# Fitting a nanobody to a bacterial cytochrome c domain

A surface that mixes aromatic rings with acids and amides makes competing demands on a binder. The rings offer nonpolar packing, while the polar groups beside them are costly to bury unless they find new partners. Such a site, largely helical, was the problem here. The target was a cytochrome c domain-containing protein from Gammaproteobacteria, possibly represented by just one domain, and the binder was a nanobody of 118 residues.

Target sequence: MTVVLASAAIADAGAAPTSIGGGAYTEEQAAAGKALFDRSCSTCHNADYYKTVFQTWRGQPLLYLFEQVMSAMPADNPGSFSDVEYESIMAYVLQITGFPAGDAPLSYSNGTMEEIAIEPAS

Starting nanobody: QVQLVESGGGLVQAGGSLRLSCAASGSTSSIYVMGWYRQAPGKERELVAAIIVLRGRTYYADSVKGRFTISRDNAKNTVYLQMNSLKPEDTAVYYCAALTVDSPDFYWGQGTQVTVSS

Here is the predicted structure of the unmutated complex.
Amino acid sequence: MTVVLASAAIADAGAAPTSIGGGAYTEEQAAAGKALFDRSCSTCHNADYYKTVFQTWRGQPLLYLFEQVMSAMPADNPGSFSDVEYESIMAYVLQITGFPAGDAPLSYSNGTMEEIAIEPAS
Amino acid sequence: QVQLVESGGGLVQAGGSLRLSCAASGSTSSIYVMGWYRQAPGKERELVAAIIVLRGRTYYADSVKGRFTISRDNAKNTVYLQMNSLKPEDTAVYYCAALTVDSPDFYWGQGTQVTVSS
Repeated sequence: MTVVLASAAIADAGAAPTSIGGGAYTEEQAAAGKALFDRSCSTCHNADYYKTVFQTWRGQPLLYLFEQVMSAMPADNPGSFSDVEYESIMAYVLQITGFPAGDAPLSYSNGTMEEIAIEPAS
Repeated sequence: QVQLVESGGGLVQAGGSLRLSCAASGSTSSIYVMGWYRQAPGKERELVAAIIVLRGRTYYADSVKGRFTISRDNAKNTVYLQMNSLKPEDTAVYYCAALTVDSPDFYWGQGTQVTVSS
């Protein structure tokens, strides 16, 4: 069953992102995340898995996906990376599934992941 | 495969309290989020509260903050929703939900009716 909060349309320029389609991570975060992802998660989920998550969880907070990443990675000691490392991995996941980067860095500790909605990949 | 069974719903007067329970069974070791959603007639299902297994972080919808408390019994794979200071607008079917690290699908319980009379 899909529980739908209507996905926000693309926000106007200059506003904080309200969805993963609005530039919720920086290019720098994604670049750092690629190396971590490749070393730590070669047997984890691929881009197609995350695209399915984005379809199934549309309208849900990005926090749920972030917690999935923390609970799954690294496979031998889940939860052992720092918040910054997980933020970078999440940024890379958003990049490889086709979502745009922006100026606002992805941050776990400031509580904004509850306010950023998941939407399907295009 | 996860199965979720809710209990504890019922009829209560405004200002009263109820405690909902949700027991998870099956492949429960991969559950990383459990939570409660609710759906009133003619409305979309909305998140009420969630608890993150790994770090115990909780999340609440603004409409229930300070009145509802989610908690989890790790040993029993059971999550609870303590609902205090209930209002007629809390009337809904309450659904337990779970997410696992292995699947993108939400697992849902069958729902339990909560009715708050004025």

Nothing was measured: every structure was computed, and every effect on binding was judged from how a prediction model scored the interface. Numbering is sequential along each chain and follows no antibody scheme.

In the starting model, the nanobody's three binding loops, CDR1, CDR2 and CDR3, all touched the target, as did framework residue Tyr37. Each round edited the baseline, meaning the best nanobody so far, and was compared with it.

## Round 1: Arg55→Phe and Leu99→Lys

With Arg55→Phe in CDR2 and Leu99→Lys in CDR3, predicted affinity was lower. Arg55 had formed a salt bridge with the target's Asp83 and lain against its Met70, while Leu99 had rested on the target's Trp57 and Tyr64. The variant could not be placed reliably. Removing a paired charge and putting a charge on an aromatic patch could each have been costly, and the round did not separate them. Neither edit was kept.

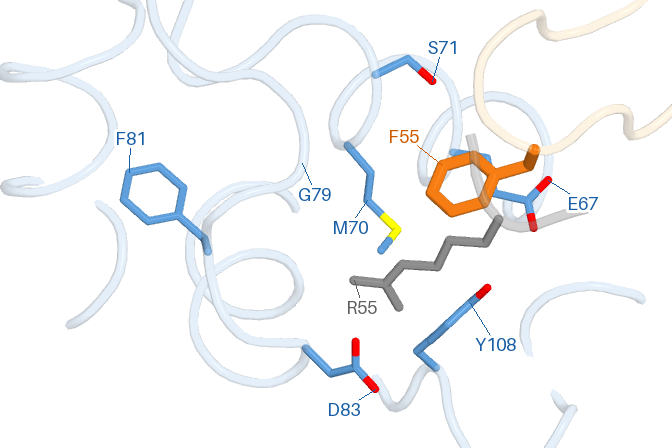
Arg55→Phe, with the old side chain gray, the new one orange and the target's residues, including Met70 and Asp83, blue. Throughout, dashed lines are the polar contacts of just the one model drawn; the discussion ignores those that don't recur across predictions.

## Round 2: Tyr32→Asp and Leu99→Phe

Tyr32→Asp in CDR1, paired with Leu99→Phe, was expected to hurt binding. Tyr32 had covered the target's Glu67, Gln68 and Ser71. Aspartate would replace that broad ring with a negative charge near Glu67, and phenylalanine would add bulk at position 99. Either might explain why no dependable complex emerged, and the baseline stood.

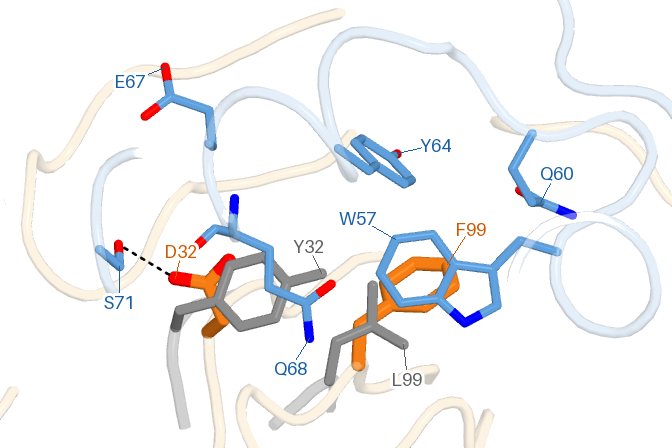
Tyr32→Asp and Leu99→Phe, with the target's Trp57, Tyr64, Glu67 and Gln68.

## Round 3: Thr100→Leu

The CDR3 edit Thr100→Leu was predicted to be helpful and entered the baseline. Thr100 had made no lasting contact, whereas Leu100 hydrogen-bonded through its backbone to the target's Gln68, as did the nanobody's Ser103. Arg55 switched its salt bridge from the target's Asp83 to Glu67. Tyr32 came off the target's Ser71, and Leu54 off its Met70. Since the new leucine side chain did no packing on the target, the benefit may have come from a change in how the loop sat.

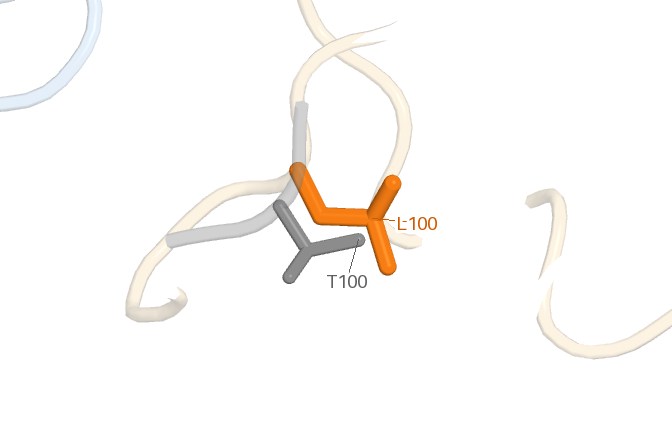
Thr100→Leu, with no target residue near enough to be drawn.

## Round 4: Tyr32→His

After Tyr32→His, the nanobody was predicted to bind much worse. In the new baseline, Tyr32 lay against the target's Tyr64, Glu67 and Gln68 and hydrogen-bonded to the backbone of Tyr64. Histidine's smaller, more polar ring probably filled that space poorly, although the model offered no trustworthy arrangement to inspect. Tyrosine stayed.

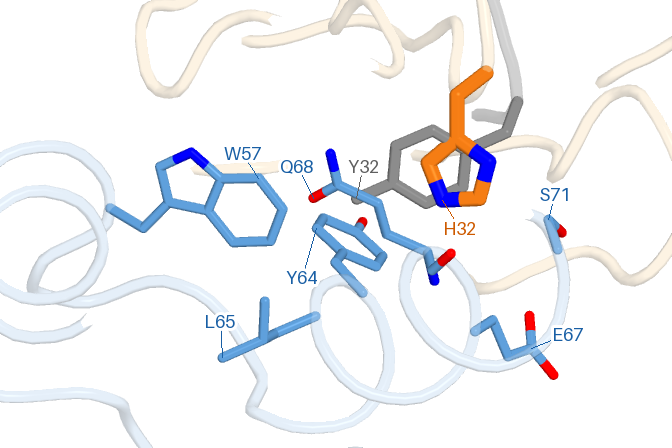
Tyr32→His beside the target's Tyr64, Glu67 and Gln68.

## Round 5: Tyr32→Trp and Tyr59→Arg

Tyr32→Trp, together with Tyr59→Arg in CDR2, was far inferior by the score. Tyr59 had leaned on the target's Glu114, which an arginine might in principle pair with, but the variant's position was too uncertain to show this. Tryptophan's double ring may have been too large for position 32, or the loss of the ring at 59 may have mattered. Both edits were dropped.

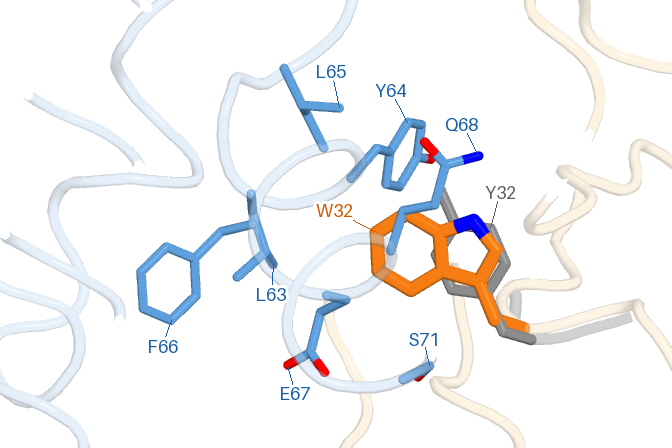
Tyr32→Trp laid onto the baseline's pose, near the target's Tyr64, Glu67 and Gln68.

## Round 6: Tyr32→Arg

Tyr32→Arg gave a much lower predicted affinity and was discarded. The nearby Glu67 of the target offered an opposite charge, yet no convincing complex formed. A flexible, charged chain was apparently a poor substitute for a flat ring lying across the target's helix.

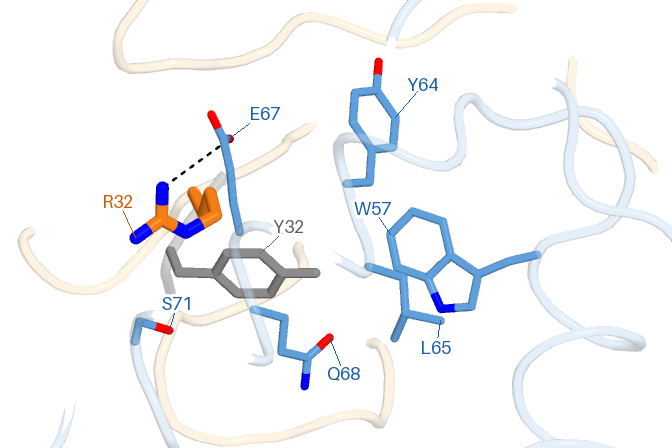
Tyr32→Arg, with the target's Tyr64, Glu67 and Gln68.

## Round 7: Tyr32→His and Ser103→Arg

Combining Tyr32→His with Ser103→Arg in CDR3 was predicted to be very harmful. Ser103 had bonded to the target's Gln68 through its backbone, which arginine could in principle also do, but the variant had no reliable binding geometry. Histidine alone had already scored badly, so the round showed only that arginine did not rescue it. The baseline was unchanged.

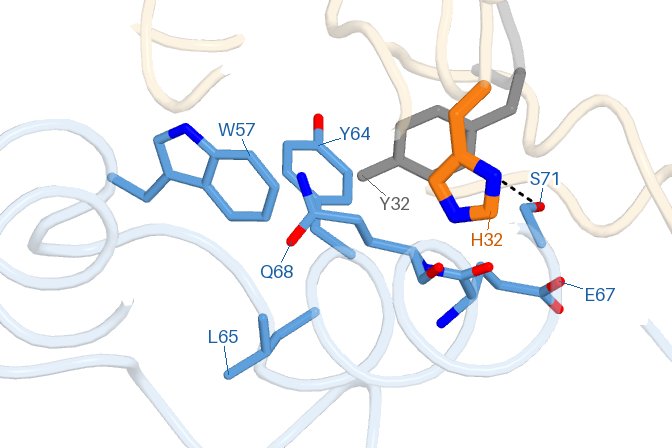
Tyr32→His amid the target's Trp57, Tyr64, Glu67 and Gln68.

## Round 8: Leu99→Phe

On its own, Leu99→Phe was expected to hurt greatly. Leucine had fitted against the target's Trp57 and Tyr64, and with phenylalanine the model could not settle on a complex. Aromatic neighbors do not guarantee room for another ring. Taken with the lysine variant, this suggested a need for a compact nonpolar side chain, and leucine was retained.

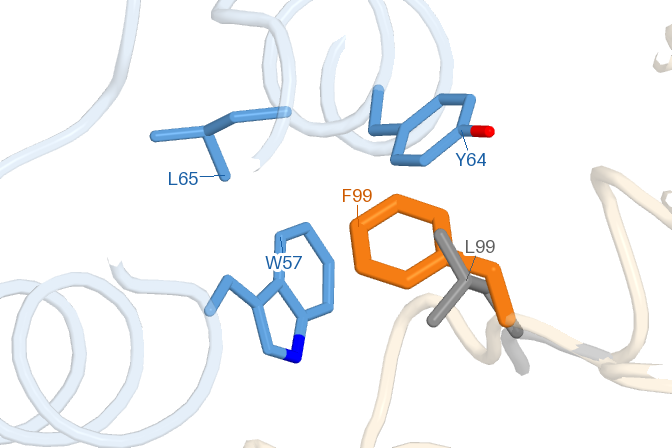
Leu99→Phe laid onto the baseline's pose, beside the target's Trp57, Tyr64 and Leu65.

## Round 9: Phe106→Tyr

Predicted affinity was far lower with Phe106→Tyr in CDR3, and the edit was rejected. Phe106 had nestled among the target's Trp57, Gln60 and Tyr64. Tyrosine adds only a hydroxyl, but that group needs both space and a hydrogen-bonding partner. It may have lacked one or both, though the uncertain model could not confirm this.

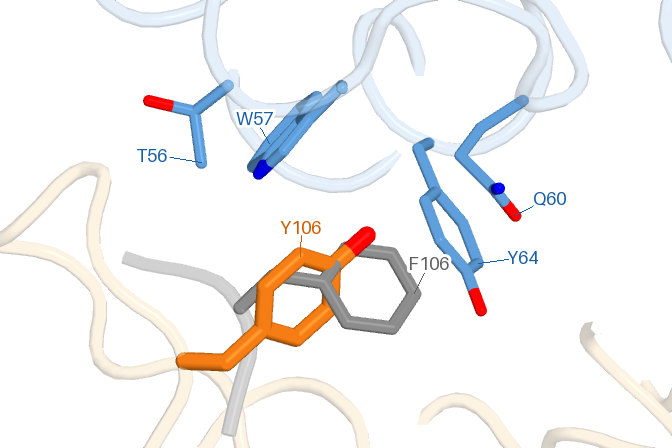
Phe106→Tyr among the target's Thr56, Trp57, Gln60 and Tyr64.

## Round 10: Val33→Phe

The CDR1 edit Val33→Phe was inferior by the score. Val33 had touched the target's Tyr64, which the nanobody's Tyr32, Leu99 and Phe106 also surrounded. A large ring probably overcrowded this cluster, consistent with the lack of a well-defined complex. Valine remained.

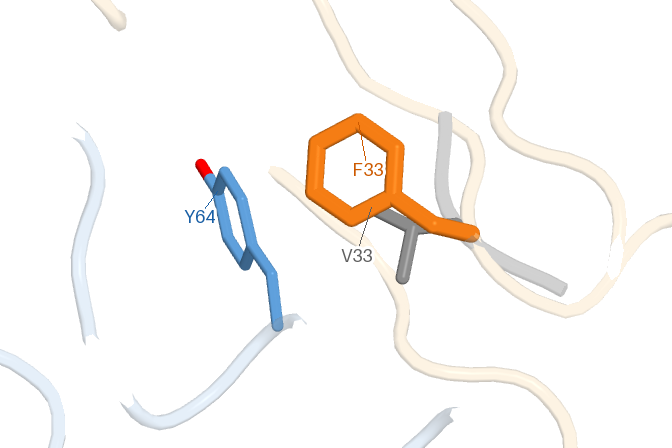
Val33→Phe next to the target's Tyr64.

## Round 11: Ile52→Lys

With Ile52→Lys in CDR2, the nanobody was predicted to bind far worse. Ile52 had packed against the target's Glu67, but placing an opposite charge there yielded no credible pose. A glutamate also presents nonpolar carbons, and covering these may have suited the position better than partly burying an amino group. The edit was not kept.

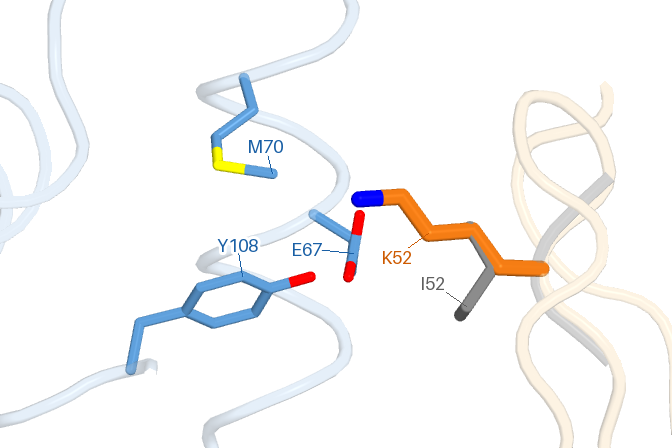
Ile52→Lys laid onto the baseline's pose, near the target's Glu67, Met70 and Tyr108.

## Round 12: Tyr32→Phe and Leu54→Lys

Tyr32→Phe, together with Leu54→Lys in CDR2, gave a much higher predicted affinity, and both joined the baseline. Phe32 lost tyrosine's contacts with the target's Tyr64, including the hydrogen bond, but stayed on Glu67 and Gln68 and reached Trp57. Leu54 had only grazed the target's Ser71, and Lys54 found no consistent partner.

Elsewhere, Arg55 returned from the target's Glu67 to Asp83 and settled against Tyr108, while Phe106 gained the target's Thr56. The backbone bonds from Leu100 and Ser103 to the target's Gln68 disappeared. Phenylalanine may have preserved a well-sized ring while letting the interface reseat, and lysine may have suited an exposed position on a binder facing an acidic target. Neither was tested alone, so the credit belonged to the pair.

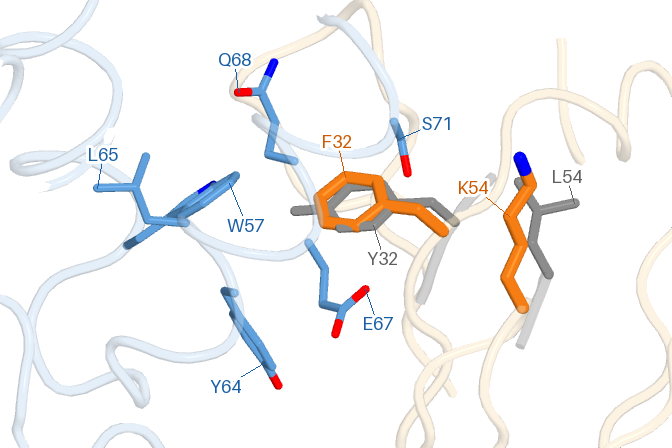
Tyr32→Phe and Leu54→Lys, with the target's Trp57, Tyr64, Glu67 and Gln68.

## Round 13: Val101→Leu

Val101→Leu in CDR3 was predicted to be harmful. Valine had sat on the target's Ser71 and Ala72 while its backbone hydrogen-bonded to Gln68. Leucine touched Gln68 and Ser71 but lost both that bond and Ala72. The longer side chain may have held the backbone away from its partner, and valine was retained.

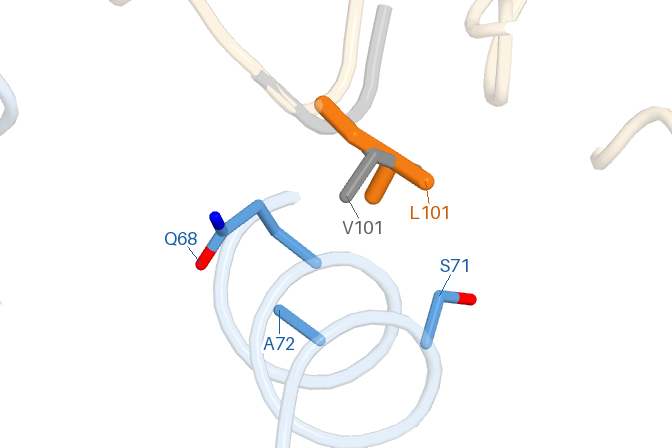
Val101→Leu against the target's Gln68, Ser71 and Ala72.

## Round 14: Arg57→Ser

The CDR2 edit Arg57→Ser was expected to hurt severely and was set aside. Arginine had stretched along the target's Leu63 and Tyr108, hydrogen-bonded to the backbone of Tyr108 and formed a salt bridge with Glu114. Serine managed only a hydrogen bond to Tyr108, and the nanobody's Tyr37 also lost its bond to the target's Tyr64. The position appeared to need both arginine's reach and its charge.

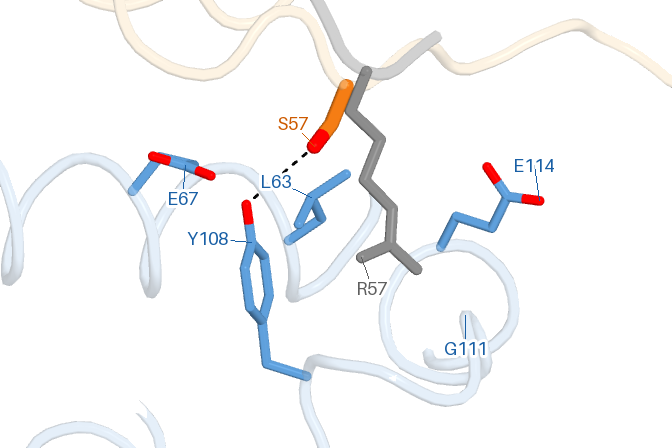
Arg57→Ser, with the target's Leu63, Tyr108 and Glu114.

## Round 15: Ile52→Met

Ile52→Met was superior by the score and was carried forward. In the current baseline, isoleucine touched the target's Leu63 and Glu67. Methionine kept both and extended to Tyr64. Its unbranched, flexible chain probably followed the helix surface more closely. Lysine had offered length too, which suggested that extra reach helped only when the side chain stayed uncharged.

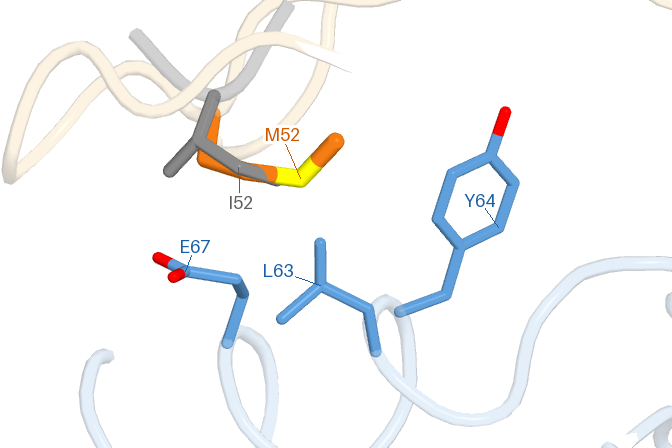
Ile52→Met against the target's Leu63, Tyr64 and Glu67.

## Round 16: Asp102→Phe

Asp102→Phe in CDR3 was predicted to be harmless, with about the same score as the baseline. Aspartate had just brushed the target's His45 and Tyr49, whereas phenylalanine packed against His45 and Ala72. The added contact brought no evident benefit, perhaps because it lay at the rim of the interface. The edit was not adopted.

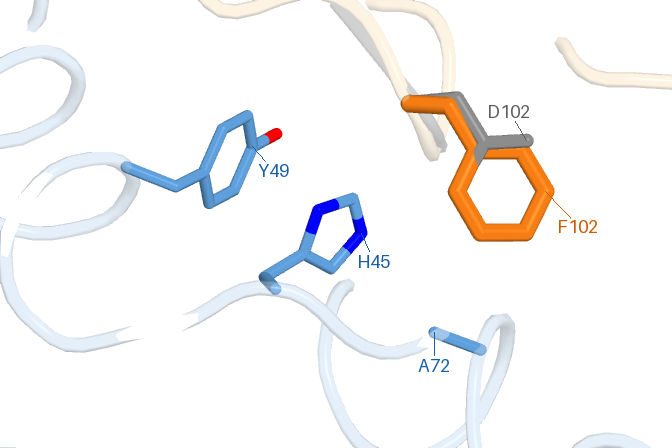
Asp102→Phe near the target's His45, Tyr49 and Ala72.

## Round 17: Pro104→Ile

With Pro104→Ile in CDR3, predicted affinity was much lower. Proline had rested on the target's Tyr49, Thr52 and Val53. Isoleucine kept the backbone hydrogen bond to the target's Trp57 but traded that packing for Thr56. The nanobody's Val101 also lost a backbone bond to the target's Tyr49, and Phe106 came off Thr56. Proline's ring probably both fitted the surface and held the loop in shape, and it stayed.

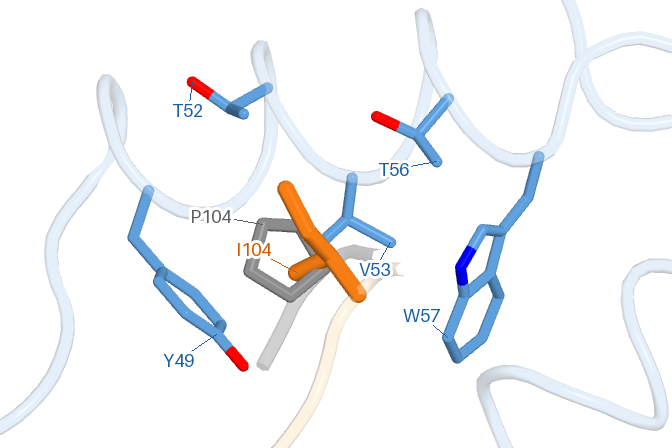
Pro104→Ile beside the target's Tyr49, Thr52, Val53, Thr56 and Trp57.

## Round 18: Arg57→Tyr and Val101→Ile

The variant carrying Arg57→Tyr and Val101→Ile was predicted to bind much worse, and neither edit was kept. Tyrosine could not reproduce arginine's salt bridge with the target's Glu114. Isoleucine added bulk where valine had fitted the target's Ser71 and Ala72 and made backbone bonds to Tyr49 and Gln68. Both concerns agreed with earlier rounds, but the complex was too poorly defined to show either, and the blame could not be divided.

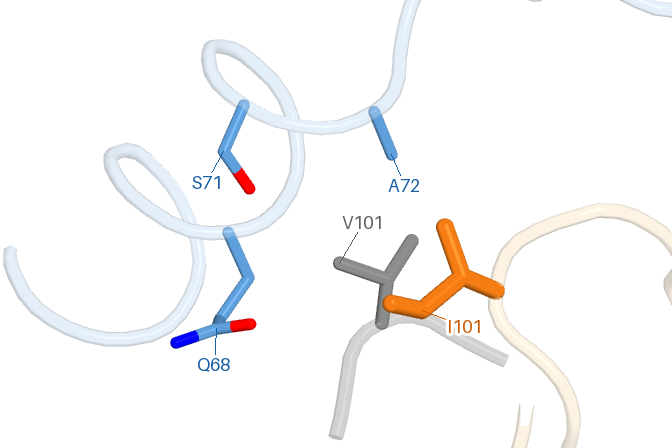
Val101→Ile, with the target's Gln68, Ser71 and Ala72.

## The resulting design

The best nanobody came from round 15 and carried Tyr32→Phe, Ile52→Met, Leu54→Lys and Thr100→Leu. It was predicted to bind far better than the starting design, and its interface was modelled with confidence. In this model, Lys54 lay against the target's Met70.

Final nanobody: QVQLVESGGGLVQAGGSLRLSCAASGSTSSIFVMGWYRQAPGKERELVAAIMVKRGRTYYADSVKGRFTISRDNAKNTVYLQMNSLKPEDTAVYYCAALLVDSPDFYWGQGTQVTVSS

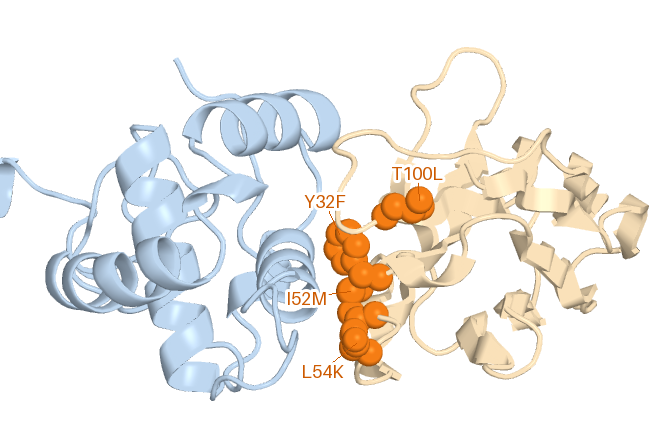
The whole final complex, with the target pale blue, the nanobody pale orange and the side chains that differ from the start as orange spheres.

## What the target wanted from a binder

Around the target's Trp57 and Tyr64, the predictions favored closely sized nonpolar side chains on the nanobody: valine at 33, flexible methionine at 52, leucine at 99 and phenylalanine at 106. Position 32 did best with a six-membered aromatic ring, namely phenylalanine accompanied by Lys54. Framework Tyr37, which was never edited, supplied hydrogen bonds to the target's Gln60 and Tyr64.

Positive charge was favored where it could reach a partner, above all Arg57 with the target's Glu114. Arg55 similarly paired with the target's Asp83, though it was never changed alone. In CDR3, the predictions favored small Val101 and rigid Pro104, whose backbones bonded to the target's Tyr49, Gln68 and Trp57. Leucine at 100 seemed to act indirectly, and position 102 tolerated a very different side chain.

The predictions argued against added bulk at 33, 99 and 101, a hydroxyl at 106, and replacement of Arg57 or Pro104. They also disfavored putting a positive charge at 32 or 52, even with the target's Glu67 close by.